A minibinder against a FeoA-like protein from Sutterellaceae

The target is a ferrous iron transporter FeoA-like domain-containing protein from Sutterellaceae.

Target sequence, possibly one domain of the protein: MTEPRQIRTLATLDLNEPATVARMKLPEAEVSRLSDLGMRIGSTVRVLQASEGEPLLVAVGDGRIGVNFAVAQKIYVY

Starting binder sequence: SRERRRELERLWDRLADEAFKQYLQAERERKTKAGIPFPVNVEGVLFSVEKDPVTGNYSVKPPPPFPALLQ

This is the structural model for those sequences.
């Protein structure tokens, strides 16, 4: 019996746990800027560094981006 | 080889993490400005870190050879 995937936020991933971006509940301009940096719906991401309340460092393909904690809480992954 | 690629990726992850931490510290010390790339040297690798003045998110860019080494 295959369990369904649980939707989580980028802010709740374990370090180095790969996940796929499902949705970004952010203004379109910010979504566009993240896409320019390589993070878009369907991207595989890993969190490299996280501390509660601090920006996350996220690996997306060849890119490394820092994502503010509030933003990470609005990026849904599975 | 796949093992060498994984070793390079782990190195890149570690160096980028250190560069980001150093940038965040410099930001707390008011030594940076959003929209202006800030150089961070980590173990001889010169990263360029910049905060996006529109979104407040960050880019961490290694010098060009690192992305090519991962291919």
């Amino acid at each position: 019996m295959t369990e369904p995937r649980q939707i989580r936020t980028l802010a709740t991933l374990d370090l180095n746990e790969p996940a796929t971006v499902a949705r970004m509940k952010l203004p379109e301009a910010e979504v566009s800027r993240l896409s320019d940096l390589g993070m878009r719906i369907g991207s595989t991401v890993r969190v490299l560094q996280a501390s509660e309340g601090e920006p996350l460092l996220v690996a997306v393909g060849d890119g490394r981006i820092g994502v503010n904690f509030a933003v990470a809480q609005k990026i849904y992954v599975y | 080889s796949r093992e060498r690629r994984r070793e390079l990726e782990r190195l890149w992850d570690r160096l980028a993490d250190e560069a980001f931490k150093q940038y965040l510290q410099a930001e707390r010390e008011r030594k940076t400005k959003a929209g202006i790339p800030f150089p961070v040297n980590v173990e001889g690798v010169l990263f360029s870190v910049e905060k996006d003045p529109v979104t407040g998110n960050y880019s961490v860019k290694p010098p060009p050879p690192f992305p090519a080494l991962l291919q």

Nothing here is measured in a laboratory: every structure and every effect is a computed prediction.

The first candidate carries A16R in the binder's first helix, where Ala16 rests against target Arg64. With A16R, the binder may well bind far less avidly, and the starting design remains the current lead. No reliable bound arrangement emerges, plausibly because a long, positive side chain crowds and repels the target's arginine.

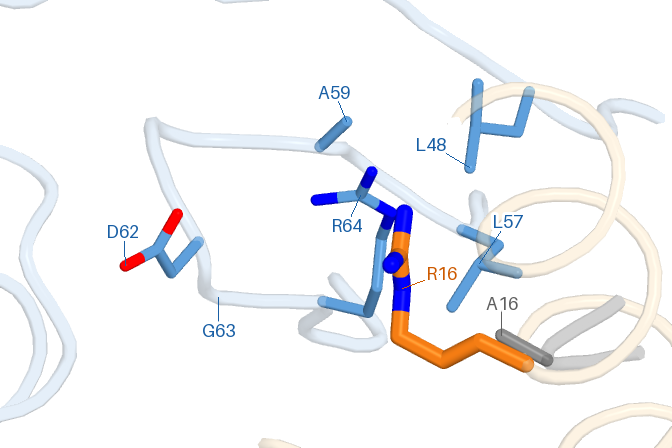
A16R overlaid on the earlier pose near target Leu57, Asp62 and Arg64, with the old side chain gray, the new one orange and target residues blue. Each close-up shows one of several predicted models, with close polar atoms joined by dashes; the discussion ignores those that don't recur across predictions.

W12R+A16S changes two first-helix residues that both lie against target Arg64. Much weaker binding is computed for the pair, and the binder cannot be placed with confidence. Trading an aromatic ring for a positive charge beside that arginine could be costly, though the two mutations are not tested separately.

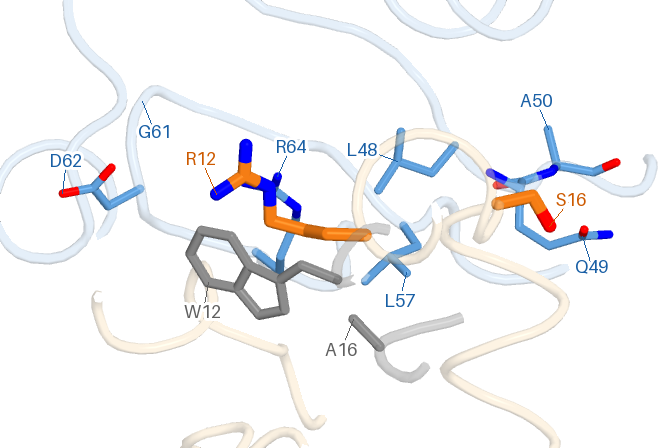
W12R+A16S overlaid on the earlier pose near target Leu57, Asp62 and Arg64.

In D13E+P67H, binder Asp13 starts out with salt bridges to target Arg46 and Arg64 and a contact with Leu48, while Pro67, in the binder's second helix, only grazes target Asp62. The predicted effect is strongly unfavorable, with no dependable pose. Glutamate keeps the charge but may reach too far for the two arginines; the histidine could also contribute.

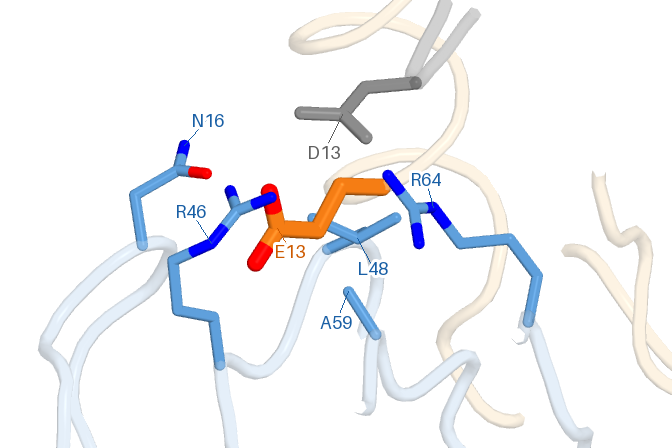
D13E overlaid on the earlier pose near target Arg46, Leu48 and Arg64.

Y58L alters the binder's third strand, where Tyr58 lies against target Pro55 and Gly66 and hydrogen-bonds to the latter, backbone to backbone. Against the current lead, Y58L likely loses heavily on binding. Its placement is uncertain, and branched leucine may fit this surface less well than a flat ring.

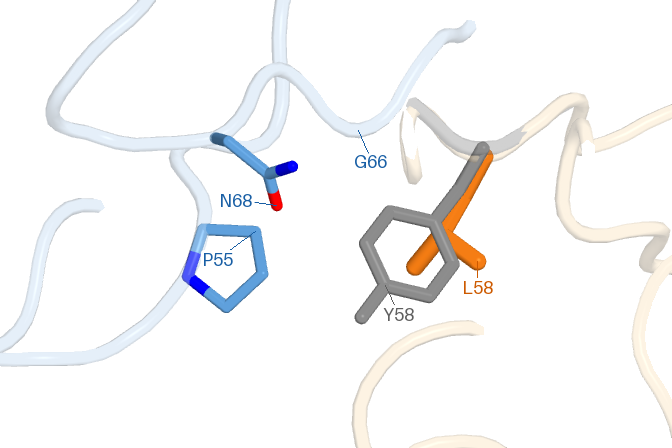
Y58L beside target Pro55, Gly66 and Asn68.

L24F enlarges a first-helix leucine that touches target Pro55. If this mutation were made, binding would probably be severely compromised. No trustworthy complex is available to show why, though the ring may be too bulky.

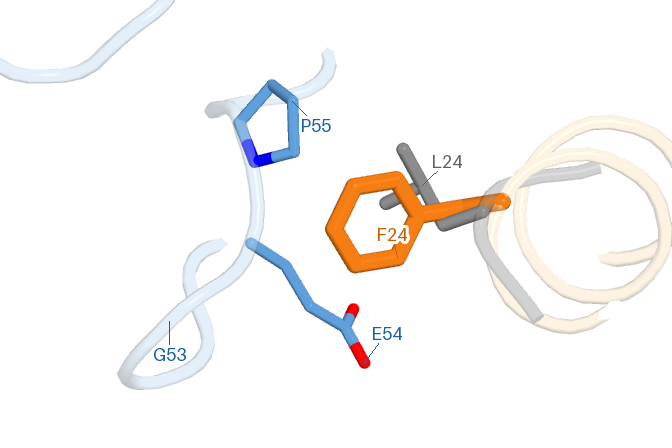
L24F beside target Gly53, Glu54 and Pro55.

Y58Q puts a polar amide in place of the binder tyrosine that covers target Pro55 and Gly66. With Y58Q, the binder may well bind about as before, and the mutation is not kept. The pose shifts: Gln58 finds no lasting partner and salt bridges from binder Glu9 and Asp52 disappear, while binder Phe20 reaches target Gln49 and Leu56, and the backbone of binder Val42 bonds to target Asn68. These gains may offset the losses, so the tyrosine does not appear indispensable.

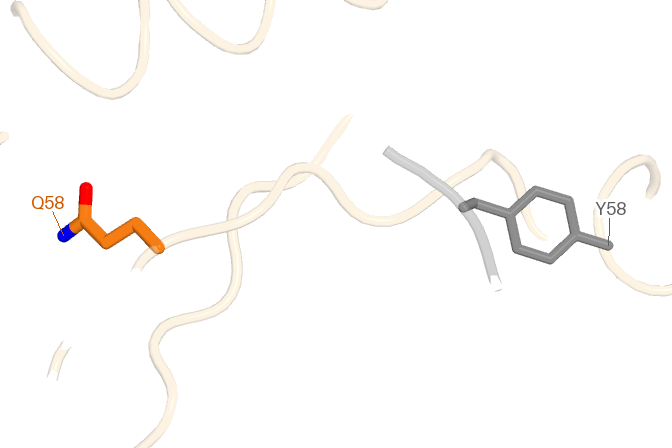
Y58Q with the old binder overlaid on the new pose and no target residue near enough to draw.

K21Y+N57F introduces two rings. Binder Lys21, in the first helix, touches target Gln49, and binder Asn57, in the third strand, hydrogen-bonds to target Glu30 and the Asn68 backbone. Computed binding is far weaker. Without a credible pose, the loss cannot be assigned to either mutation.

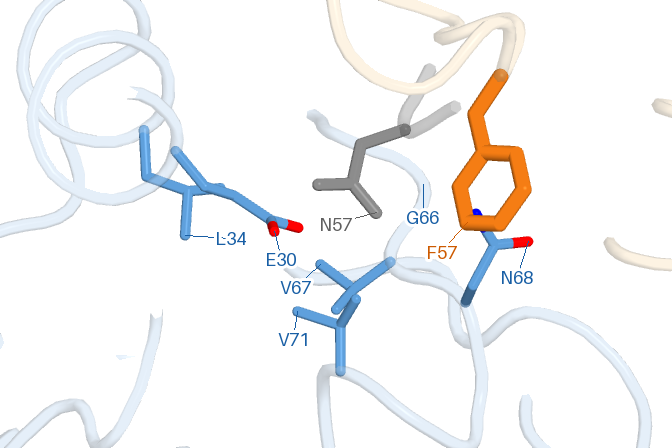
N57F overlaid on the earlier pose near target Glu30, Leu34, Val67 and Asn68.

A16Q+L70R replaces the binder alanine next to target Arg64 and a second-helix leucine that merely brushes target Asp62. The expected effect on binding is highly unfavorable, and the complex is poorly defined. Glutamine may be too large for position 16, although the added arginine clouds that reading.

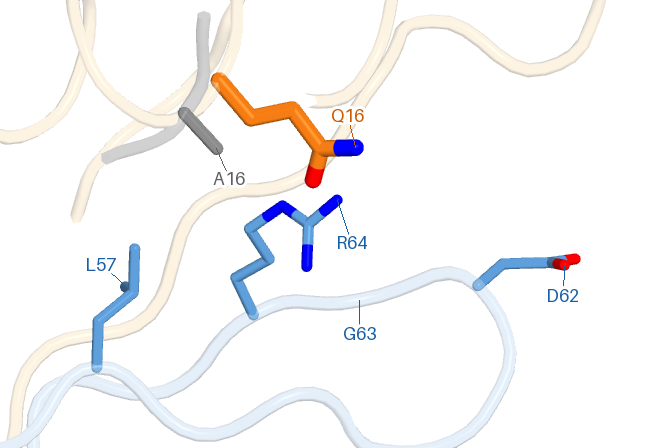
A16Q beside target Leu57, Asp62, Gly63 and Arg64.

D13N+A16L neutralizes the binder aspartate that bridges target Arg46 and Arg64, and enlarges the alanine touching the latter. Against the current lead, this candidate likely loses by a wide margin. It has no convincing pose; lost charge, crowding or both could be responsible.

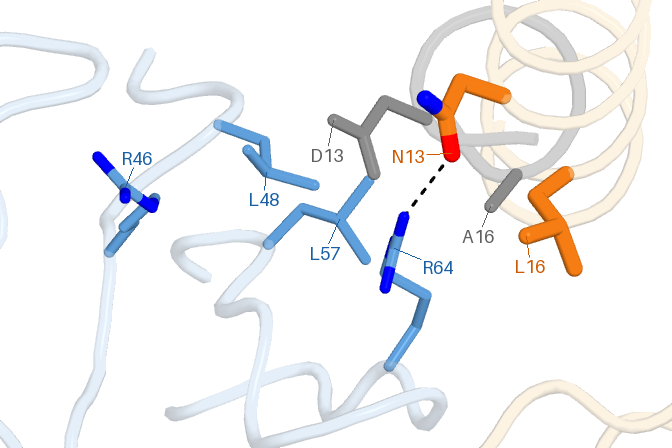
D13N+A16L beside target Arg46, Leu48, Leu57 and Arg64.

N57I substitutes a branched hydrocarbon for the third-strand amide that bonds to target Glu30 and Asn68. If it were made, binding would probably be greatly improved, and this candidate becomes the current lead. Ile57 nestles against Glu30, Arg33 and Leu34 of a target helix and Val67 of a target strand, while binder Thr55 and Ser59 gain contacts with target Ala29 and Leu37, respectively. Burying nonpolar surface apparently outweighs losing the amide's hydrogen bonds, the salt bridges of binder Glu9 and Asp52, and a backbone hydrogen bond from binder Gly56.

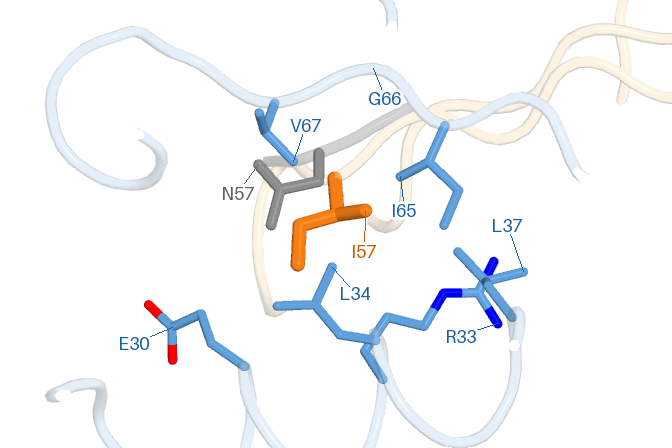
N57I among target Glu30, Arg33, Leu34, Leu37 and Val67.

L24F is next added to the Ile57 design, in which binder Leu24 touches target Glu54 and Pro55. With L24F, the binder may well bind much less avidly, so leucine stays. Phe24 meets the same two residues, and binder Glu9 even regains its salt bridge to target Arg46. The contacts do not explain the loss.

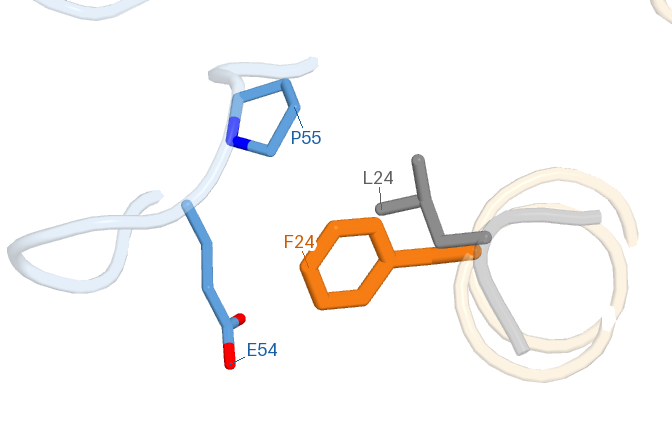
L24F beside target Glu54 and Pro55.

D13W places a large, neutral ring where the binder's aspartate pairs with target Arg46 and Arg64 and touches Leu48. Far weaker binding is computed, and the current lead stands. Trp13 only leans on target Arg64, suggesting that packing cannot replace charge pairing here.

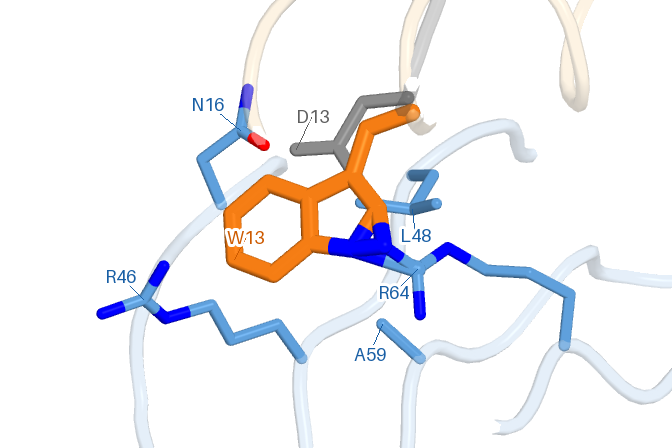
D13W beside target Arg46, Leu48 and Arg64.

W12Y exchanges the first-helix tryptophan lying on target Arg64 for a smaller ring with a hydroxyl group. The predicted effect is favorable, and W12Y joins N57I in the current lead. Tyr12 keeps the arginine contact and adds a hydrogen bond to the backbone of target Asp62. Binder Glu9 now forms salt bridges with target Arg46 and Arg64, and binder Asp17 hydrogen-bonds to target Gln49. The slimmer ring may let this polar network settle into place.

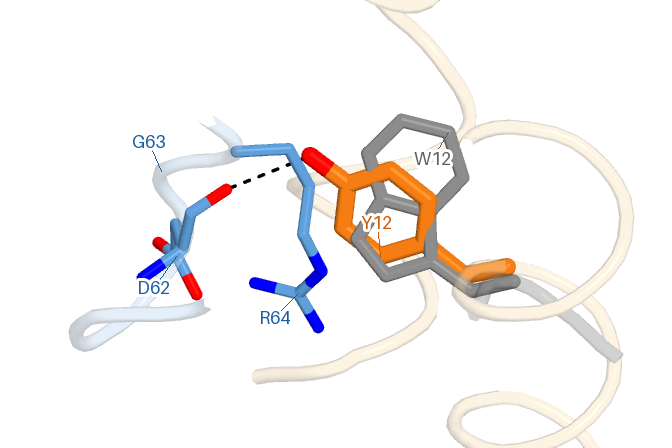
W12Y beside target Asp62, Gly63 and Arg64.

D17I+V60Y changes binder Asp17, the first-helix partner of target Gln49, and binder Val60, which touches target Arg64 from the third strand and pairs with its backbone. Against the current lead, the pair likely loses badly and is set aside. Ile17 reaches target Leu48 and Leu57, but the pose shifts, Tyr60 holds no stable contact, and binder Tyr12 loses its hydrogen bond. The bulky tyrosine at position 60 may disrupt the pairing of strands.

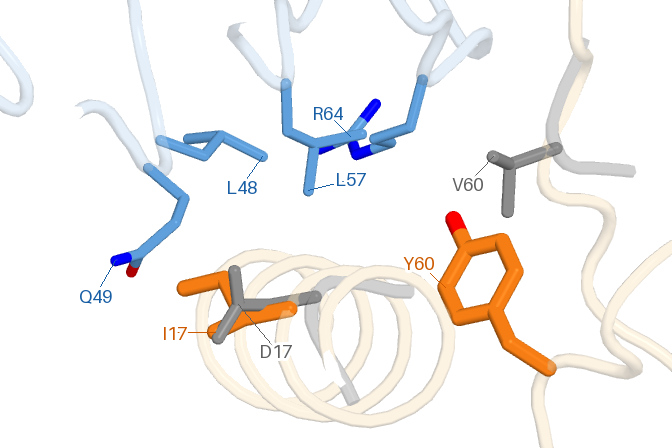
D17I+V60Y beside target Leu48, Gln49, Leu57 and Arg64.

D13N+F66Y removes the binder charge facing target Arg46 and Arg64 and alters a second-helix phenylalanine that has no regular target contact. If both were made, binding would probably be compromised, so neither is kept. Asn13 still touches target Leu48 but offers Arg64 only a hydrogen bond, and neighboring binder residues Glu9, Tyr12 and Ala16 each lose an interaction. Because Tyr66 stays disengaged, the missing charge is the likelier cause.

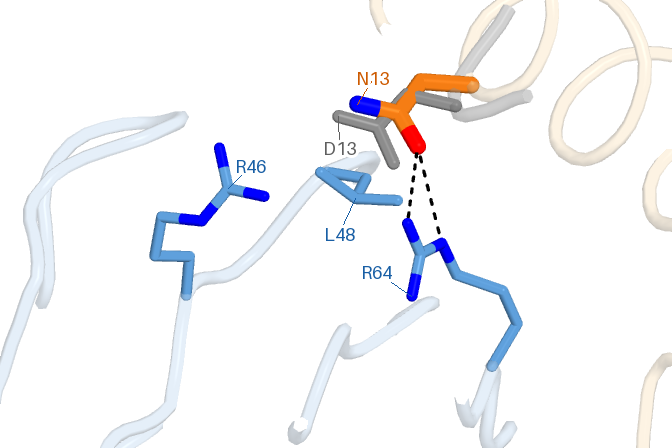
D13N beside target Arg46, Leu48 and Arg64.

D17I+P65S replaces the binder aspartate bonded to target Gln49 and a second-helix proline with no persistent target contact. Tighter binding is computed, and both mutations enter the current lead. Ile17 gives up the hydrogen bond but lies against target Leu48, Gln49 and Leu57, whereas Ser65 finds no partner. Covering the two leucines plausibly explains the gain, though neither mutation is isolated. The result also points to V60Y as the probable liability in D17I+V60Y.

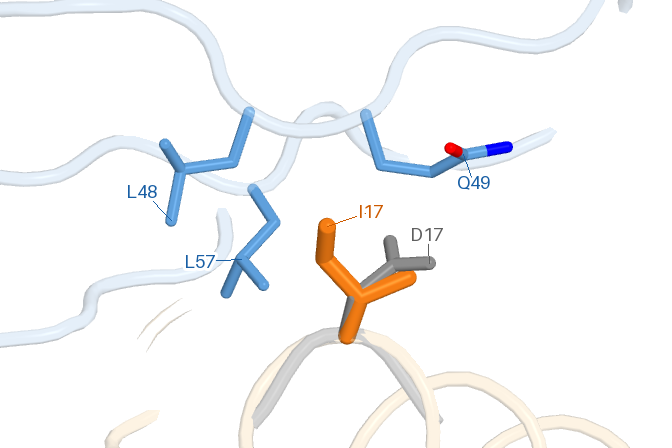
D17I beside target Leu48, Gln49 and Leu57.

The best design overall carries W12Y+D17I+N57I+P65S. Its interface is modelled with confidence, and it is predicted to bind far better than the starting design.

Final sequence: SRERRRELERLYDRLAIEAFKQYLQAERERKTKAGIPFPVNVEGVLFSVEKDPVTGIYSVKPPPSFPALLQ

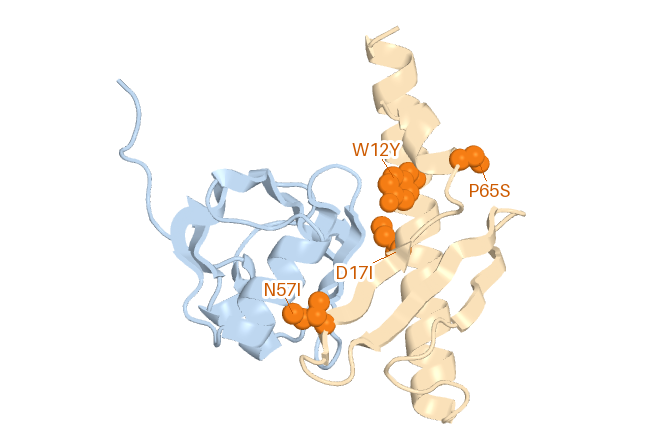
The final complex, with the target pale blue, the binder pale orange and side chains that differ from the start as orange spheres.

The predictions favor a binder that meets target Arg46 and Arg64 with acidic side chains, Asp13 supported by Glu9, flanked by tyrosine at position 12 and a small alanine at 16. They favor branched, nonpolar side chains at binder position 57, against the target helix around Leu34, and probably at 17, over target Leu48 and Leu57. Binder Phe20 and Leu24 cover target Pro55, while binder positions 58 and 60 pair with the backbone of target Gly66 and Arg64.

The predictions disfavor removing the charge at binder position 13, or placing phenylalanine at 24 or leucine at 58, although glutamine at 58 is tolerated in a shifted pose. Arginine at 12, glutamate at 13, larger residues at 16 and aromatic rings at 21, 57 or 60 also look risky, but that evidence comes only from paired mutations.